The target is ribosomal RNA small subunit methyltransferase G.

Target sequence: MKKADPPASEPPELEALWSSWLVDLGWQPSEPQQQQLQQLYSLVMAGNRTQNLTRITDPIDFWEKHLWDSLRGLRLLGSWDEIQAQPWRGIDIGTGAGFPGIPAQIALPQAHFTLLDSSQRKIAFVQEVLQQLSLAQARAVAQRAEIWGQDPQERGSYDLALARAVAAAEICAEYCLPLLKVGGRAILYRGHWTEAEAQTLKRALSLLGGKLIHVEAFTTPHSHGMRHCLLLEKVAPTPACYPRPPGIPKRQPLGQDKRR

Starting nanobody, numbered sequentially along the chain: ELQLVESGGGLVQAGGSLTVSCAASGFAFSKVITGWSRQAPGKERELVAMISSGGAASYADTVEGRFTISRDNAKNTLYLQMNSLKPEDTAMYYCVAYPRTPRRGIIMMEEYWGQGTQVTVSG

Backbone model:
Amino acid sequence: MKKADPPASEPPELEALWSSWLVDLGWQPSEPQQQQLQQLYSLVMAGNRTQNLTRITDPIDFWEKHLWDSLRGLRLLGSWDEIQAQPWRGIDIGTGAGFPGIPAQIALPQAHFTLLDSSQRKIAFVQEVLQQLSLAQARAVAQRAEIWGQDPQERGSYDLALARAVAAAEICAEYCLPLLKVGGRAILYRGHWTEAEAQTLKRALSLLGGKLIHVEAFTTPHSHGMRHCLLLEKVAPTPACYPRPPGIPKRQPLGQDKRR
Amino acid sequence: ELQLVESGGGLVQAGGSLTVSCAASGFAFSKVITGWSRQAPGKERELVAMISSGGAASYADTVEGRFTISRDNAKNTLYLQMNSLKPEDTAMYYCVAYPRTPRRGIIMMEEYWGQGTQVTVSG
Repeated sequence: MKKADPPASEPPELEALWSSWLVDLGWQPSEPQQQQLQQLYSLVMAGNRTQNLTRITDPIDFWEKHLWDSLRGLRLLGSWDEIQAQPWRGIDIGTGAGFPGIPAQIALPQAHFTLLDSSQRKIAFVQEVLQQLSLAQARAVAQRAEIWGQDPQERGSYDLALARAVAAAEICAEYCLPLLKVGGRAILYRGHWTEAEAQTLKRALSLLGGKLIHVEAFTTPHSHGMRHCLLLEKVAPTPACYPRPPGIPKRQPLGQDKRR
Repeated sequence: ELQLVESGGGLVQAGGSLTVSCAASGFAFSKVITGWSRQAPGKERELVAMISSGGAASYADTVEGRFTISRDNAKNTLYLQMNSLKPEDTAMYYCVAYPRTPRRGIIMMEEYWGQGTQVTVSG
């Protein structure tokens, strides 16, 4: 979908949605951050004309499913005062069009996010967005998570990892845990979540040196969809054999029931 | 110029062993992540072994316990020792390297491959 150039301010309906974040998130963006988020929408819609960046093109759906959703997961880290005071070294694994990583970087200006995706085309787009939004503390990287997680300069170096719409939770855990410092945390963004999935994830985490600390269930504020965010913590070093070579985590996920 | 040259392939009986090697020029294996990829006829290429610049190794489940990746930094040579070979291991084996290449403001870990060396495991 293409819209006429957006106005300098949000439409009245979207402006009311920003203020609702005080209730839903315990925080709302400043006027400069609102301008960055609006520009992000415009840049994604423009890029979507030449790439399939997202199916979500309606402004209210975008506000909820890409912007609000990205930031809702960060609440698992603590109060907004605590979250914003820390200079997170973060990584967004499988960032795609920049979600949740770019909204997270906008909301956390002291953070340094690495936006990782294996698609060179998507990362070129993400780099353009970072430049247009003046997000100089973030960087774009075109590489597989399995390779990045074995890079000595990157392995074990992140405070925070985010993964949304990448793979099953146990696969995401194998991507995230090698990159985290001991004591570092990962947030996995999920729609539906079941006890069977939790047991698989816990088995995978025991191999990776991690623990499932918290599962938070909530509904989205506009569409009332069910969502879950998972908080993982690295409690011991991840064995050097993980992540396994590219493709193996998806083909043979950790944590599967051995009766098979 | 970056070059990777594999050697040491051949025909081997099932249950046997074989070592393939890869010589590099234009960069040092000790500075990059490297590995061995294979492609069997009609199959997709898969990375079966990987070694970090610091020397940590990881393997695909199908070869773990049988294959060993190693590196000789003085000779700038990468090795794959393959033991207990199976007919399913028959493939073209490629040396792969992932040097960092900054390009237009992004960090790119490009893949560099050699020509490959054929390993054929007969029953």

All structures and outcomes here are computed rather than measured, so real binding may differ.

The first variant carries Y59H in CDR2, where the tyrosine only grazes target R244 and P245. Compared with the parent sequence, the best design so far, it shows no change in predicted affinity and is set aside. Histidine grazes the same residues, while binder M50 loses contact with target I147. Neither the tyrosine nor that contact seems essential.

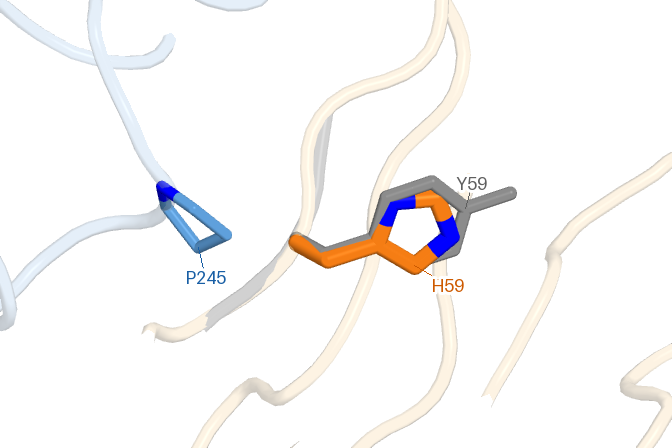
Y59H beside target P245, with the old side chain gray, the new one orange and the target blue. These views use one predicted model apiece and draw its polar contacts as dashes; only those that persist from model to model count as bonds in the text.

G54A adds a methyl group to a CDR2 glycine that lightly touches target P152. It appears to improve modelled binding and joins the parent sequence. The contact stays marginal and does not explain the gain, though alanine may help by limiting the loop's flexibility.

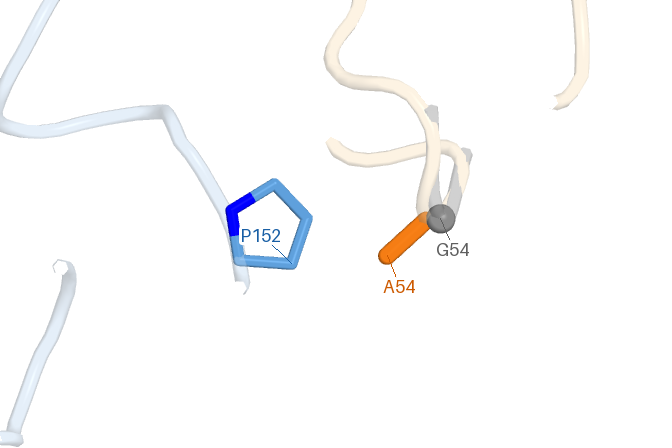
G54A near target P152.

I107E puts an acid in CDR3, where the isoleucine rests against target R139, V141 and W148 and forms backbone hydrogen bonds with A140 and A142. Engineered into the parent sequence, it leaves predicted binding about the same and is not kept. Glutamate preserves the backbone bonds and trades the packing for a salt bridge to R139. It also sits near target E154, so repulsion and lost packing may offset the new attraction.

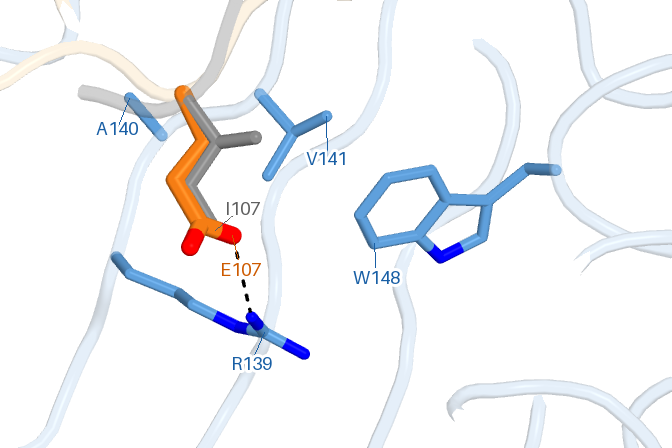
I107E with target R139, A140, V141 and W148.

S52T alters a CDR2 serine that lies against target Q150. For this variant, predicted binding is far lower, and serine stays. No reliable bound arrangement emerges, so there are no new contacts to inspect. Threonine branches right next to the backbone, a shape this site may not accommodate.

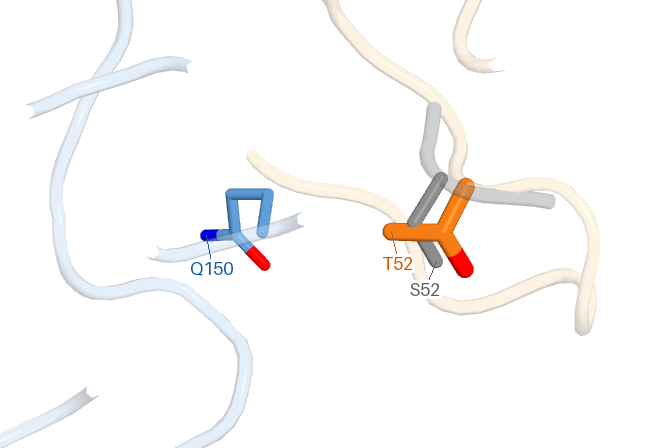
S52T beside target Q150.

S58A+I107E pairs an edit in CDR2, where serine touches target C241, with the glutamate in place of the isoleucine on R139, V141 and W148. Under these edits, computed affinity moves upward, and both are carried forward. A58 still touches C241, while E107 bridges to R139 and retains the backbone bonds. Since I107E alone is neutral, the gain seems to require S58A, by itself or in combination.

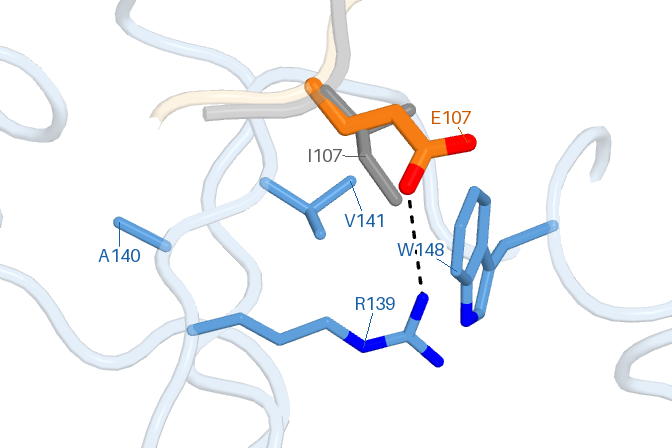
The I107E edit of this pair, with target R139, A140, V141 and W148.

S52N returns to the CDR2 serine, which in the current parent sequence leans on target P152. The binder carrying it shows a predicted gain in affinity, and the edit is adopted. Asparagine contacts Q150 and P152 and hydrogen-bonds to the Q150 backbone, although binder A54 loses its packing with P152. Its amide probably supplies a useful bond without threonine's branch beside the backbone.

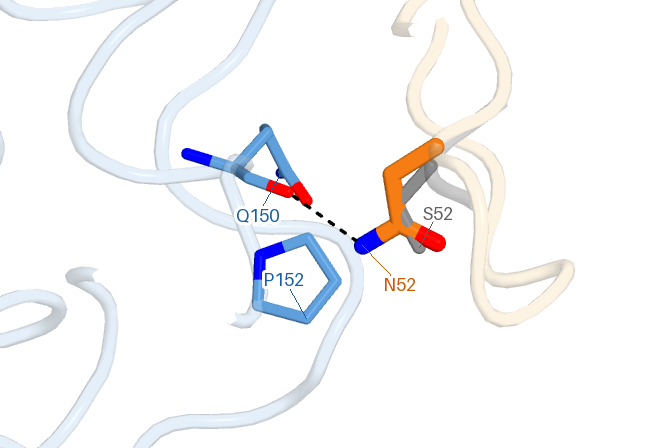
S52N with target Q150 and P152.

A58Y places a large aromatic ring where alanine meets target C241. It appears to impair modelled binding severely and is rejected. The complex can no longer be predicted with confidence. A plausible reason is that a space suited to alanine or serine cannot hold tyrosine.

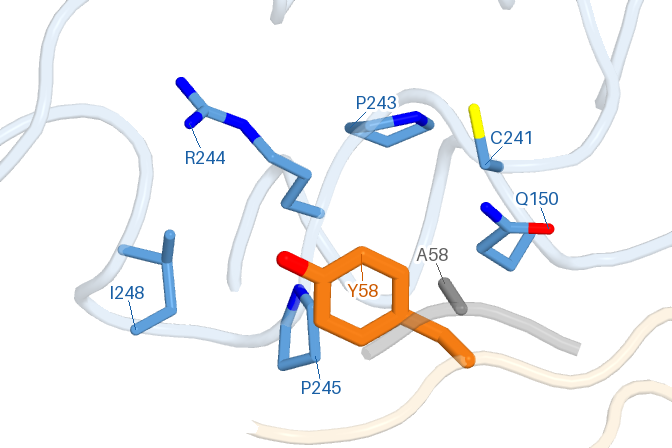
A58Y among target Q150, C241, P243, R244, P245 and I248.

A57I+P99K+M109L spans two loops. In CDR2, A57 skims target A240 and C241. In CDR3, P99 has no stable partner, while M109 lies against target Q143, W148 and D151 and hydrogen-bonds to Q143 through its backbone. Introduced together, the edits tighten predicted binding, and all are kept. I57 remains peripheral, K99 finds no partner, and L109 retains methionine's contacts except D151. Leucine may fit this surface more neatly, but no single edit can be credited.

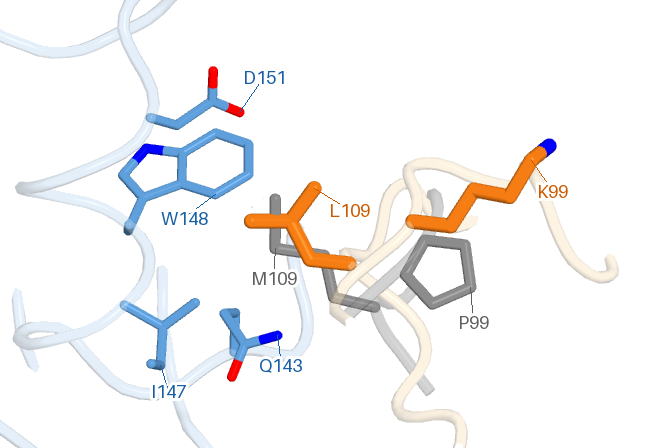
M109L and P99K, with target Q143, I147, W148 and D151.

A56V+L109D enlarges a CDR2 alanine at the fringe of target Q150 and A240 and replaces the leucine on Q143 and W148. For this pair, expected binding is much lower, and neither edit is retained. No credible complex results. Aspartate would remove nonpolar packing and bring negative charge near target D151, although the valine could also be responsible.

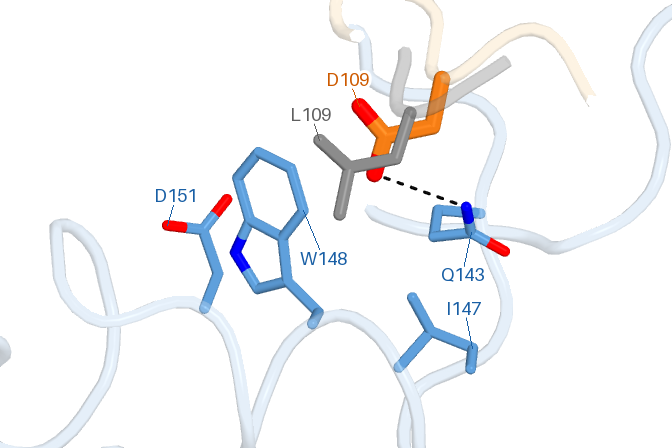
L109D with target Q143, I147, W148 and D151.

T34S trims a CDR1 threonine that has no consistent contact with the target. Under this edit, computed affinity hardly moves, and the parent sequence stands. Serine makes no lasting contact either, which suggests that the methyl group matters little.

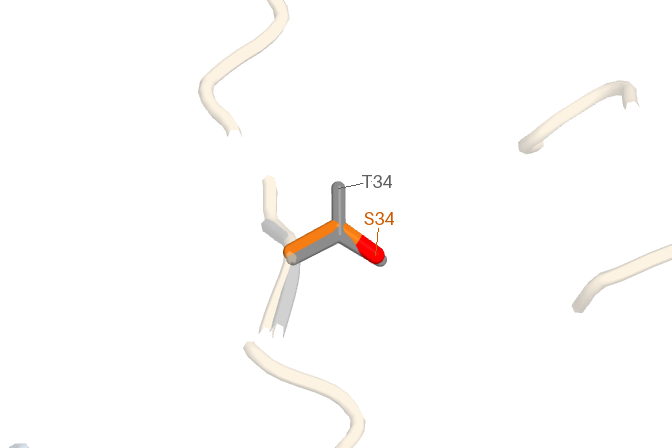
T34S, with no target residue near enough to draw.

Y59W+Y98A+L109N changes the tyrosine grazing target R244 and P245, a CDR3 tyrosine resting on I147, and the leucine on Q143 and W148. Relative to the parent sequence, this variant shows a large loss of predicted affinity and is discarded. Its placement on the target is uncertain. Stripping nonpolar surface from positions 98 and 109 is a likely cause, but the bulkier tryptophan cannot be excluded.

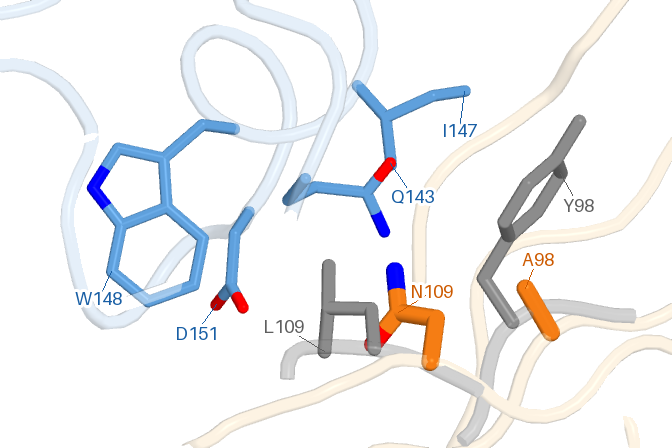
L109N and Y98A, with target Q143, I147, W148 and D151.

N52Q+I106Y lengthens the asparagine bonded to the target Q150 backbone and replaces a CDR3 isoleucine nestled against helix residues I123, A124 and Q127 of the target. The pair appears to weaken modelled binding greatly and is dropped. There is no dependable structure to interpret. Glutamine might overshoot the hydrogen bond, tyrosine might crowd the helix, or both.

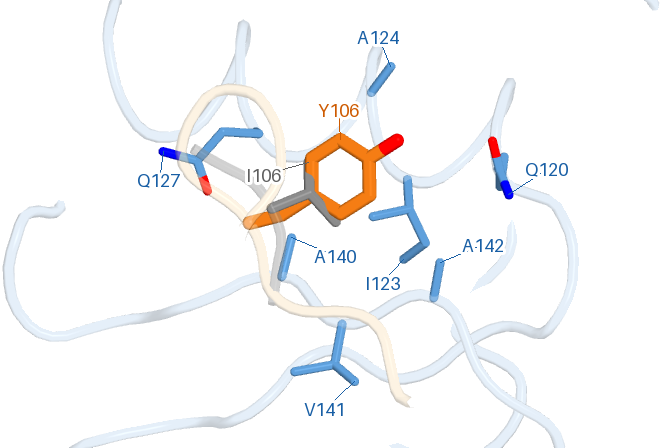
I106Y with nearby target residues, including I123, A124 and Q127.

R104G+E110K removes one charge and reverses another in CDR3, at positions that do not steadily engage the target. Built into the parent sequence, these edits strengthen predicted binding and are carried forward. Neither new residue gains a stable partner, so direct contacts do not explain the result. A change in loop shape or charge distribution is possible.

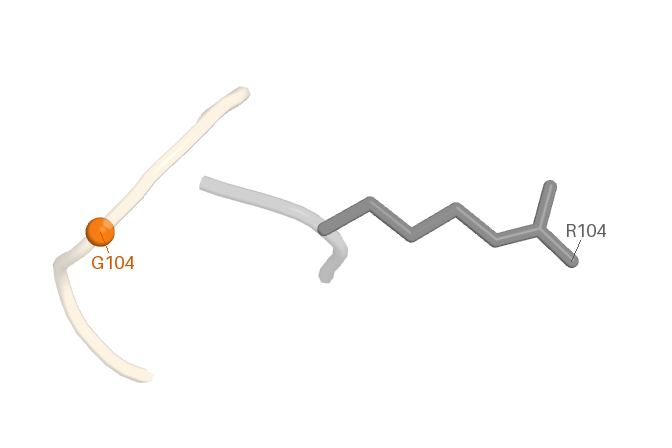
R104G, with the old binder overlaid on the new pose and no target residue near enough to draw.

A58S restores the original serine where alanine touches target C241. For this variant, predicted binding is steady, so alanine remains. Serine keeps the contact and adds hydrogen bonds to the backbone of target C241 and P243, which may only repay the cost of taking its hydroxyl out of water. Any earlier advantage of alanine seems to depend on the surrounding sequence.

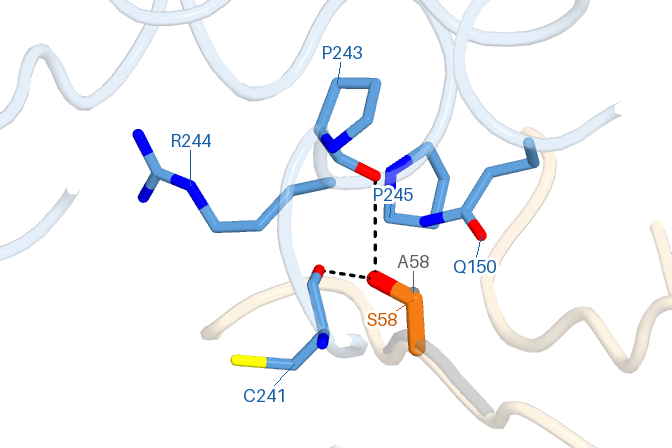
A58S with target Q150, C241, P243, R244 and P245.

P102T replaces a CDR3 proline that lacks a regular partner on the target. Under this edit, expected affinity rises, and threonine enters the parent sequence. It has no regular partner either, leaving the gain unexplained by contacts. Releasing proline's backbone constraint may let the loop settle more favorably.

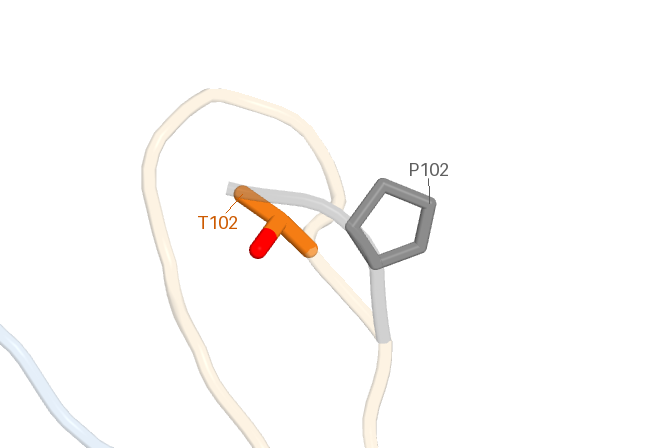
P102T, with no target residue within drawing range.

A28P introduces proline into CDR1, at an alanine with no persistent target contact. Compared with the parent sequence, the variant shows essentially unchanged computed affinity and is not adopted. Proline likewise stays out of the interface, and the loop seems to tolerate its rigidity.

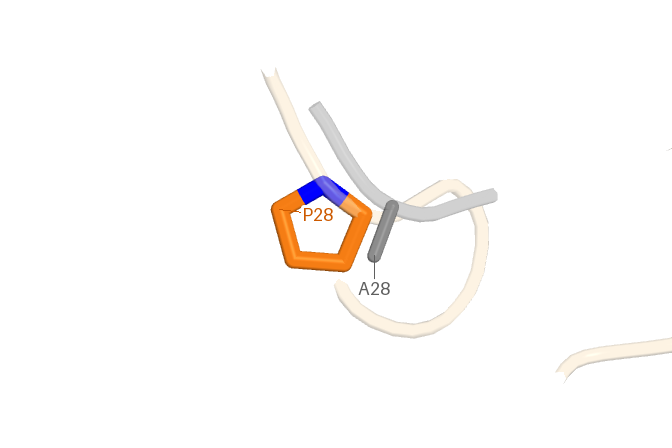
A28P, with no target residue close enough to show.

I106V shortens the isoleucine lying against target I123, A124 and Q127. It appears to have no real effect on predicted binding, and isoleucine stays. Valine loses A124 but still reaches I123 and Q127, which is apparently enough.

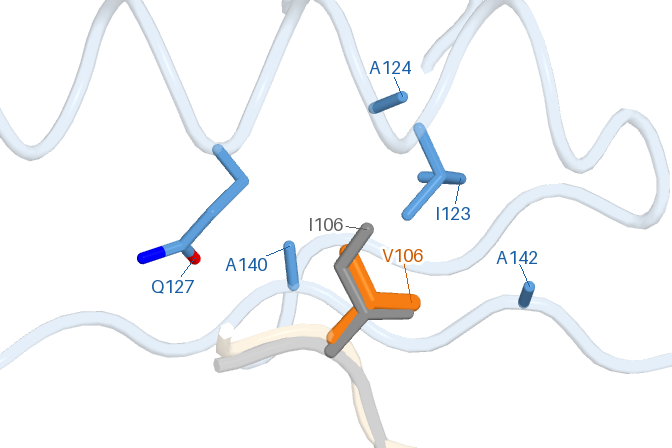
I106V with target I123, A124, Q127, A140 and A142.

The best design overall carries S52N+G54A+A57I+S58A+P99K+P102T+R104G+I107E+M109L+E110K. It is predicted to bind far better than the starting nanobody, through a confidently modelled interface.

Final sequence: ELQLVESGGGLVQAGGSLTVSCAASGFAFSKVITGWSRQAPGKERELVAMINSAGAIAYADTVEGRFTISRDNAKNTLYLQMNSLKPEDTAMYYCVAYKRTTRGGIEMLKEYWGQGTQVTVSG

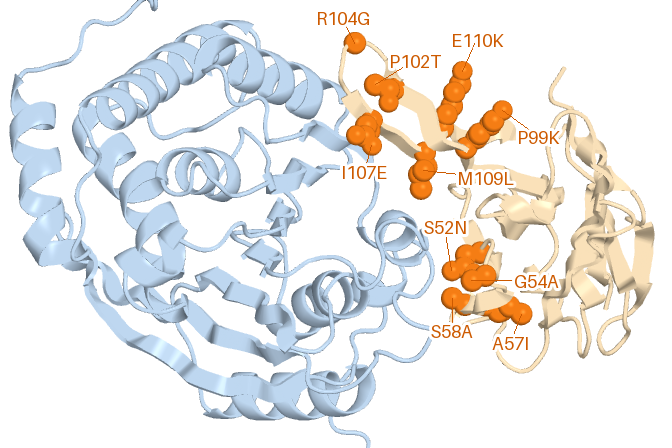
The whole final complex, with the target pale blue, the binder pale orange and side chains that differ from the start as orange spheres.

The predictions favor a binder whose CDR3 lies along a strand of the target, with the backbone at 107 bonded to A140 and A142 and the backbone at 109 to Q143. Around these bonds they favor nonpolar packing: isoleucine or valine at 106 against the target helix, M108 on A142, leucine at 109 on W148, and Y98 on I147. Position 107 accepts either isoleucine for packing or glutamate for a salt bridge to R139. In CDR2, they favor asparagine at 52 to reach the target Q150 backbone, and a small alanine or serine at 58 against C241.

Other modelled contacts persist without being tested by edits. Binder R100 forms salt bridges with target D151 and E154, binder E46 with R251, and binder D61 with R244, while the binder's I33, L47, M50 and A60 add packing.

The predictions argue most clearly against threonine at 52 and a bulky ring at 58. Aspartate or asparagine at 109, alanine at 98, glutamine at 52 and tyrosine at 106 are also suspect, though each appears only alongside other edits. With the central contacts preserved, loop positions that make little or no contact, such as 54 and 102, can still yield predicted gains.